Nanobody variants against a response regulatory domain-containing protein

The target, a response regulatory domain-containing protein: MSTGNAATLTGSRLPLKVLLIEDSAVIRESLSEALGSTGMLEVTGVAETADDAVRTLENDSFDAVIVDIQLRRGSGMDVLSYLHSKGMLEKLMAIVLTNYALATYRKRCQQLGVQHFFDKSLEFDRVIEVLDEFATGRQA

The starting nanobody, numbered sequentially along its chain: EVQLVESGGGLVQPGRSLTLSCAASGFTSTFPNMGWYRQAPGKQRELVAAINDTSLYYADSVKGRFTISRDNAKNSIYLQMNSLRPEDTALYYCAAWKNFLSGRYWGQGTQVTVSS

Predicted structure:
């Protein structure tokens, strides 16, 4: 990005927009802080239920989505199925981040075309790494 | 009070294997995550492998060569290290944690040295 005020110009823009589908306020705060630390990414939407996530995806655009399988109501799998049915997984990066990283969910997510599936307790930092690489690749 | 005791380190030739063990005591179900970190001279401590009830993690540098396992009855984890390289030389620490936000409980470390 040039030194000009690129936010007001046509063309590619940072930060990339992230939808965070996670029902824990503490987790949402930690992810938002970590993702925003480089200036390349911003959490611009949040959802705590599957229905709210789908509604948000219908009304706004995002470059990436982080999805927890277990939500306050509904399943992150329903959100991923929605994204698949709309052909959106070819247009945005979907990352599953969950404490319920069962092998059956991994296989189902792979079948839907989900690019990344991470255990929240073991692989939290992998989410940041993948999204930073994604943002950098978009700018190249 | 949580205590972690590592064992199994030593001096080995490149291409050989070692098994590290870590016995945990004094913890309950509040520490579901356990793993191995390593710290080479002059470098930061890095997570090498980790395990919980549903998932395994391996750093890219050790995938295919190292295997983590857990024996819940003994509150122990193990690291089978195959095809060891000089770059694997480090002090290896067992760790336990509640979630990604929590601090880690650390063992004292066990040295692994890979040299001809």
């Amino acid at each position: 990005m040039s030194t000009g005020n690129a936010a007001t110009l046509t063309g590619s823009r940072l930060p990339l927009k992230v939808l965070l589908i996670e029902d824990s306020a503490v987790i949402r705060e930690s992810l938002s802080e970590a993702l925003g630390s480089t200036g390349m990414l911003e959490v611009t939407g949040v959802a705590e239920t599957a229905d709210d996530a789908v509604r948000t995806l219908e009304n706004d655009s995002f470059d990436a989505v982080i999805v927890d399988i277990q939500l306050r109501r509904g399943s992150g799998m329903d959100v991923l199925s929605y994204l698949h049915s709309k052909g959106m997984l070819e247009k945005l990066m979907a990352i599953v981040l969950t404490n319920y990283a069962l092998a059956t969910y991994r296989k189902r997510c792979q079948q839907l075309g989900v690019q990344h599936f991470f255990d929240k307790s073991l692989e939290f930092d992998r989410v940041i790494e993948v999204l930073d690489e994604f943002a950098t690749g978009r700018q190249a | 009070e949580v205590q972690l005791v590592e064992s199994g380190g030593g001096l080995v030739q490149p291409g050989r294997s070692l098994t590290l063990s870590c016995a945990a005591s004094g913890f309950t179900s509040t520490f579901p995550n356990m793993g191995w970190y390593r710290q080479a001279p002059g470098k930061q401590r890095e997570l090498v492998a980790a395990i919980n009830d549903t998932s395994l993690y391996y750093a890219d540098s050790v995938k295919g060569r190292f295997t983590i396992s857990r024996d819940n009855a003994k509150n122990s984890i193990y690291l089978q290290m195959n095809s060891l390289r000089p770059e694997d030389t480090a002090l290896y620490y067992c760790a336990a944690w509640k979630n990604f936000l929590s601090g880690r409980y650390w063992g004292q470390g066990t040295q692994v040295t890979v040299s001809s």

All structures and binding changes here are computed predictions, not experimental observations.

1. How does the S55E variant fare against the target compared with the starting nanobody? It is predicted to fare worse. In the binder's CDR2, S55 rests against target D119 and hydrogen-bonds to it, whereas the variant cannot be placed reliably. Glutamate is probably too long here, and it would bring a negative charge close to another.

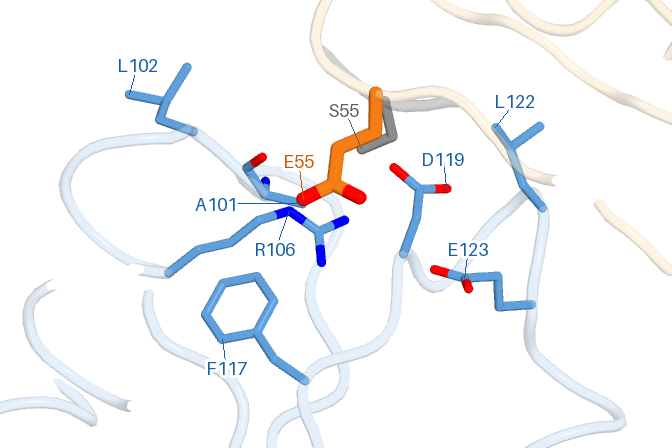
S55E overlaid on the earlier pose, with the old side chain gray, the new one orange and target residues, including R106 and D119, blue. These views use one predicted model apiece and draw its polar contacts as dashes; the text counts only contacts that most of the models share.

2. If T54R is introduced, does binding go down? Yes, predicted binding drops. T54 in CDR2 lies against target L102, and with arginine there is no dependable model of the complex. A long, charged side chain may be a poor neighbor for that leucine.

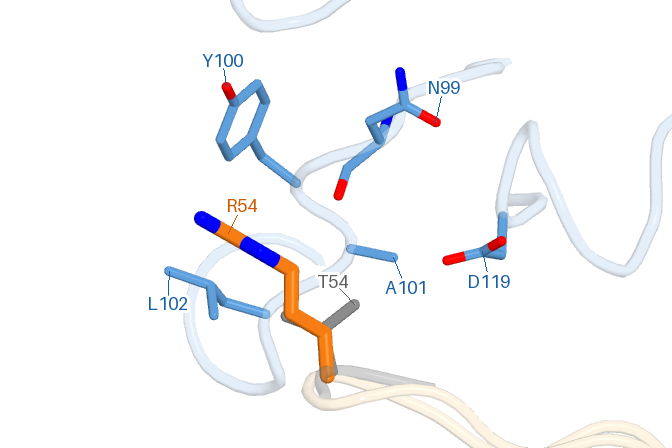
T54R overlaid on the earlier pose, near target A101, L102 and D119.

3. Does W97K make this a better or a worse binder? A worse one, by prediction. W97 in CDR3 hydrogen-bonds to the backbone of target S121, while the variant's position is uncertain. Lysine can also donate hydrogen bonds, so tryptophan's rigid ring may be what is missed.

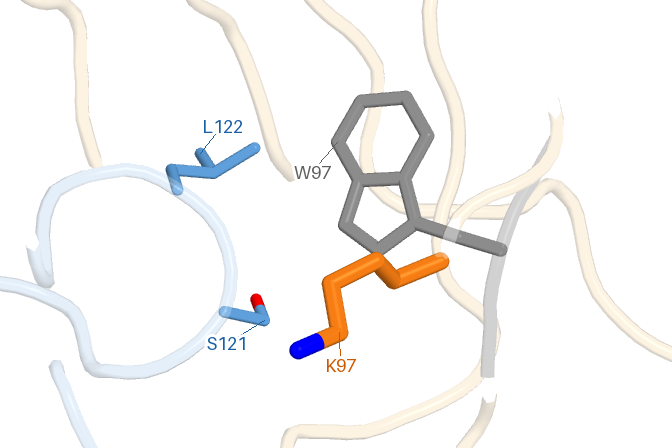
W97K beside target S121 and L122.

4. How does F100W compare with the starting design, still the current lead? It is predicted to fare better and becomes the current lead. F100 in CDR3 contacts target I27, K120 and F124. W100 keeps F124, trades the other two for S121, L122 and D125, and hydrogen-bonds to D125. Binder L101 also gains contact with target I27 and S30. The larger ring, with its polar NH, seems to suit this partly nonpolar, partly acidic patch.

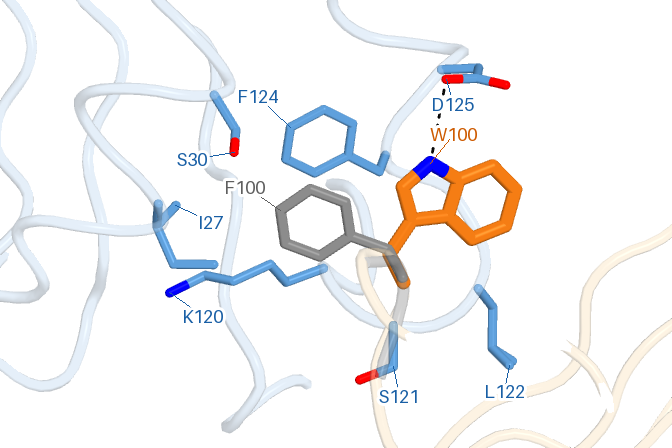
F100W among target I27, K120, S121, L122, F124 and D125.

5. With W100 in place, does T54R lower binding? Yes, computed binding falls. Arginine preserves threonine's contact with target L102 and adds a hydrogen bond to the backbone of target N99. These contacts do not explain the loss, though confining a flexible, charged side chain may cost more than the bond returns.

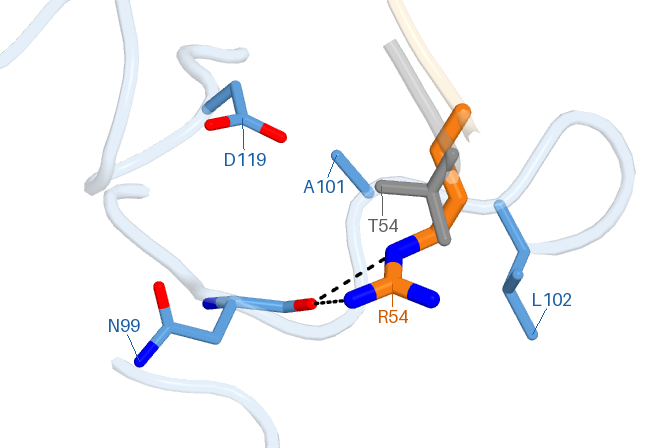
T54R with target N99, A101, L102 and D119.

6. Is the nanobody better or worse with N52Y? It is predicted to be far worse. N52 in CDR2 hydrogen-bonds to target D119 and touches L122, and no trustworthy arrangement emerges with tyrosine. The ring probably overfills a space suited to a short amide.

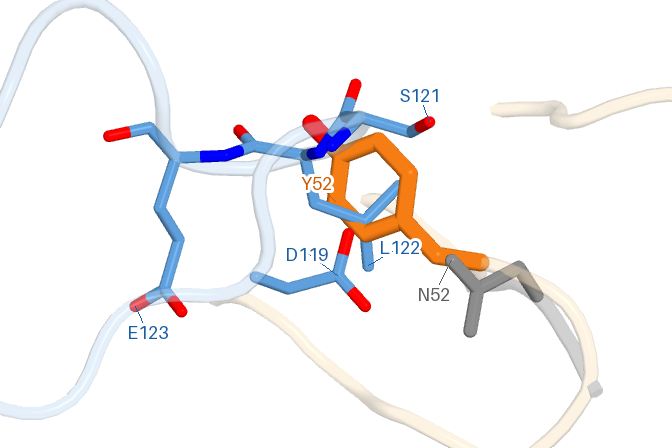
N52Y overlaid on the earlier pose, near target D119, S121 and L122.

7. How does the N99A variant fare against the current lead? It does better in the prediction, and the substitution is carried forward. Binder N99, in CDR3, only grazes target S121, and alanine makes no lasting contact. Elsewhere, binder L101 gains target F124, while binder Y57 loses target L122. The benefit may be indirect, with a smaller residue letting the loop settle differently.

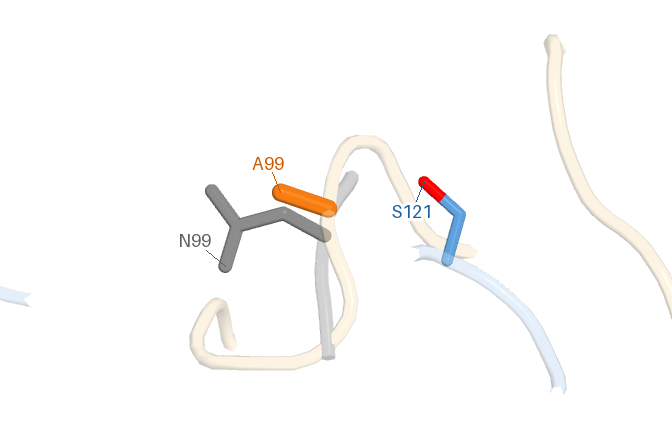
Binder substitution N99A beside target S121.

8. Does binding go down with W100S? Yes, it is expected to drop sharply. In the current lead, W100 spreads across target S121, L122, F124 and D125. The serine variant has no reliable placement, presumably because so small a side chain cannot cover that surface.

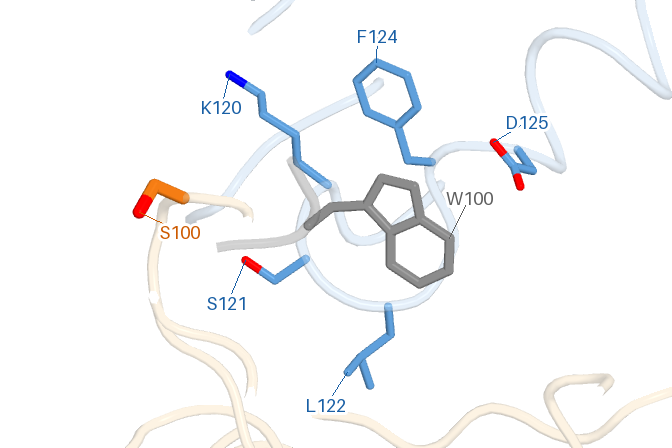
W100S overlaid on the earlier pose, near target S121, L122, F124 and D125.

9. Does N52H give a better or a worse binder? A far worse one, as modelled. Asparagine bonds to target D119 and contacts L122, but the histidine variant's contacts cannot be established. Together with N52Y, this suggests that even a polar ring cannot match the compact amide's geometry.

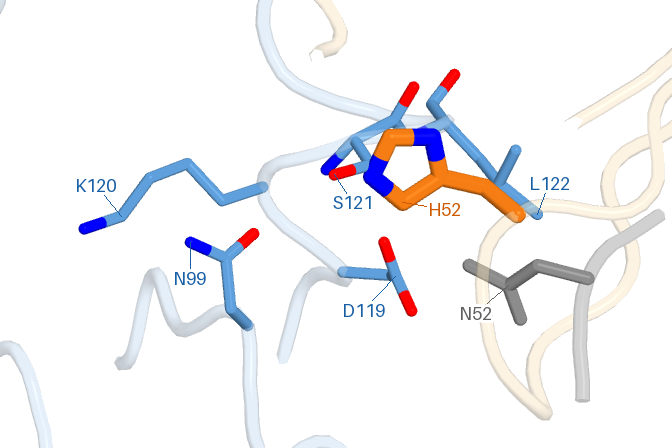
N52H overlaid on the earlier pose, near target D119, S121 and L122.

10. How does Y57R compare with the current lead? It is predicted to fare better and joins F100W and N99A in the current lead. Y57 in CDR2 leans on target E123 and R126. Arginine keeps both, contacts L122, hydrogen-bonds to that residue's backbone and forms a salt bridge with target D125. Its reach and positive charge plausibly account for the gain.

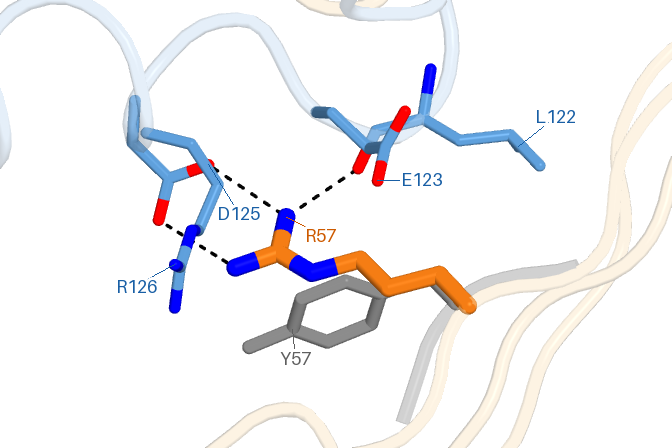
Y57R with target L122, E123, D125 and R126.

11. If N33S is introduced, does binding fall? No, predicted binding holds about steady, and the current lead keeps N33. This CDR1 residue touches target L122, whereas serine hydrogen-bonds to target S121, as binder N52 now does too. Meanwhile, binder R57 stops nestling against target L122 and R126, and binder L101 loses target S30. The gains and losses may roughly cancel.

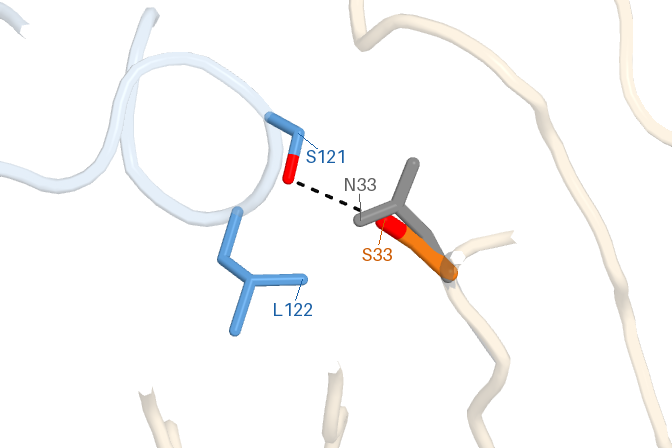
N33S beside target S121 and L122.

12. Does W100K turn this into a better or a worse binder? The prediction is a far worse binder. Of tryptophan's target partners, lysine retains S121 and F124 but gives up L122 and D125. Binder L101 also loses target F124, although binder T54 gains target A101. A slender, charged chain appears unable to replace the broad ring, even with an aspartate nearby.

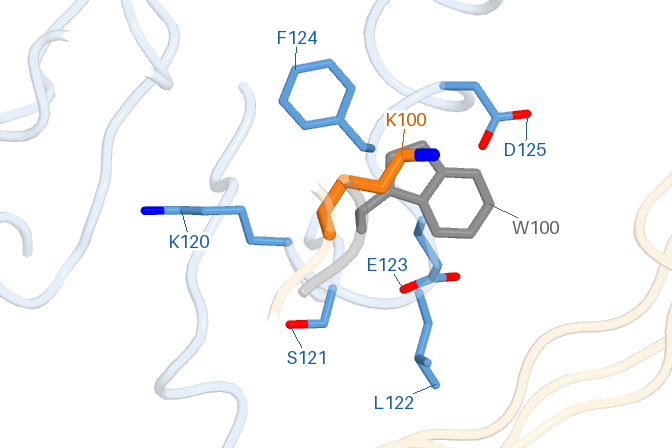
W100K among target S121, L122, F124 and D125.

13. How does the W100N variant fare against the current lead? It is computed to fare far worse. Asparagine gives up tryptophan's hold on target S121, L122, F124 and D125 and merely brushes I27. The backbone of binder A99 now hydrogen-bonds to target S121, and binder L101 gains S121 while losing target S30. These additions apparently cannot offset the missing aromatic surface.

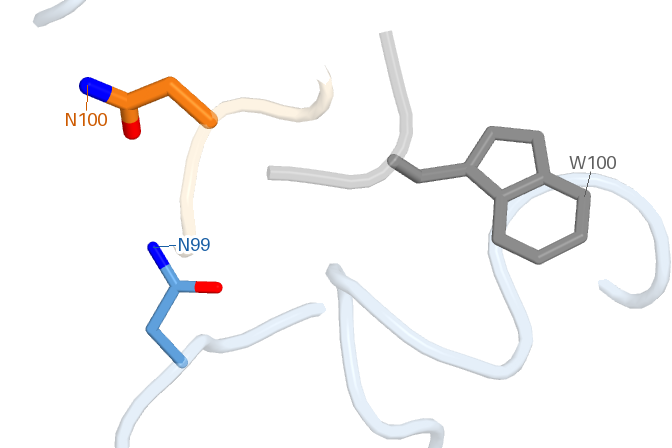
W100N near target N99, with the earlier binder overlaid on the new pose.

14. Does S55W bring binding down? Yes, predicted binding falls steeply. In the current lead, S55 sits against target D119 and hydrogen-bonds to both D119 and R106. With tryptophan, the bound orientation is unresolved. As with glutamate, the likely difficulty is a larger side chain where a small hydroxyl fits.

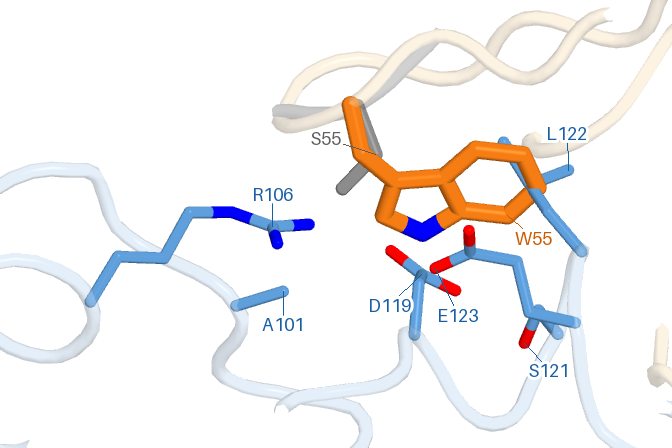
S55W overlaid on the earlier pose, near target A101, R106 and D119.

15. Is the binder better or worse with L101D? Worse, according to the prediction. L101 in CDR3 lies against target S30 and F124, while aspartate only skims target V26. A short, charged group probably prefers water to the surface that leucine covers.

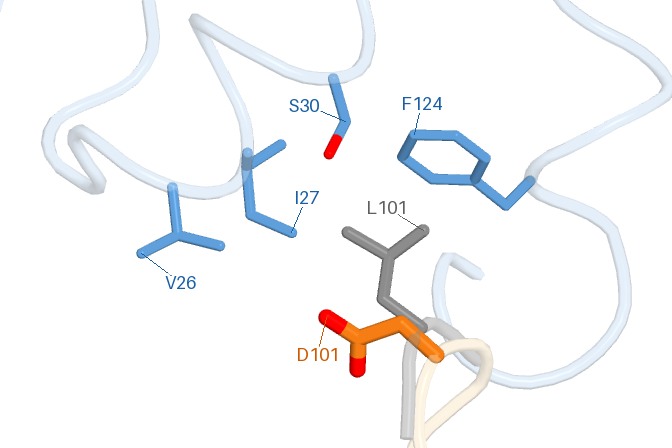
L101D with target V26, I27, S30 and F124.

16. How does W97L compare with the current lead? It is predicted to fare far worse. Leucine's side chain cannot reproduce the hydrogen bond from W97 to the backbone of target S121, and the variant yields no convincing complex. Since lysine also does poorly, the position seems to need tryptophan's combination of shape and hydrogen bonding.

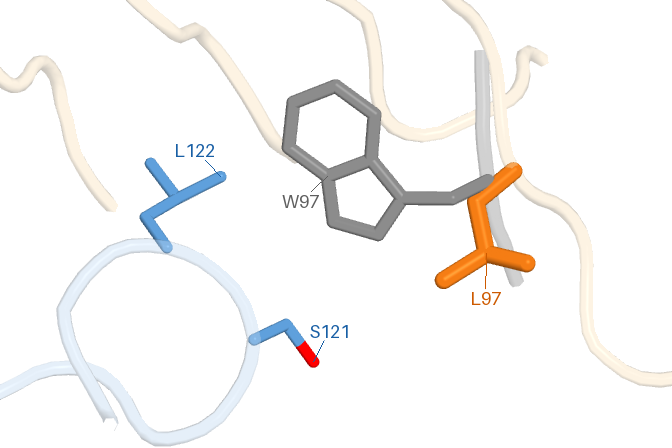
W97L overlaid on the earlier pose, beside target S121 and L122.

17. If N33Y is introduced, does binding go down? Yes, modelled binding drops a long way. N33 contacts target L122, and the tyrosine variant cannot be positioned with any certainty. Because the smaller serine is tolerated, crowding is a reasonable explanation.

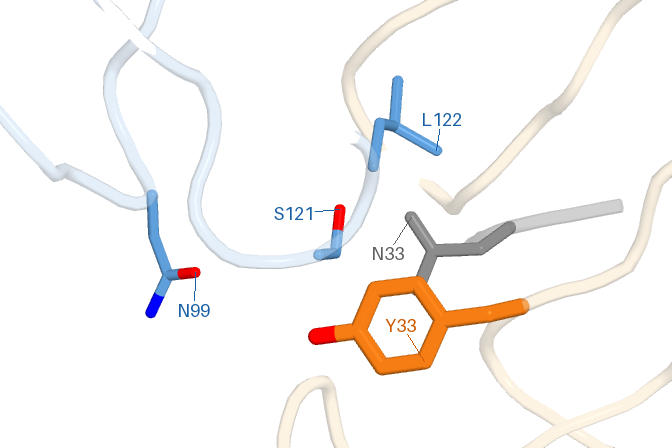
N33Y with target N99, S121 and L122.

The best design overall carries N99A, F100W and Y57R. It is predicted to bind far better than the start, and its interface is modelled with confidence.

Its sequence: EVQLVESGGGLVQPGRSLTLSCAASGFTSTFPNMGWYRQAPGKQRELVAAINDTSLRYADSVKGRFTISRDNAKNSIYLQMNSLRPEDTALYYCAAWKAWLSGRYWGQGTQVTVSS

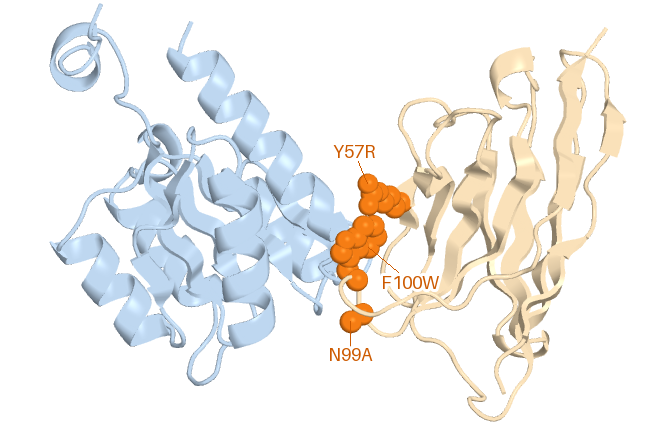
The whole final complex, with the target pale blue, the binder pale orange and the substituted side chains R57, A99 and W100 as orange spheres.

Against this target, the predictions favor a binder that grips the stretch from D119 to R126 with both CDR2 and CDR3. In CDR2, they favor compact polar residues, N52, T54 and S55, which all hydrogen-bond to target D119 in the best design, and a long, positive R57 that reaches target D125. Binder N33 and A50 help surround target L122, and serine serves about equally well at position 33.

In CDR3, they favor W97 at the backbone of target S121, a small alanine at 99, the broad W100 over target S121, L122, F124 and D125, and a nonpolar L101 against target S30 and F124. They argue against rings at binder positions 33, 52 and 55, acidic residues at 55 and 101, arginine at 54, and nonaromatic replacements for W97 or W100.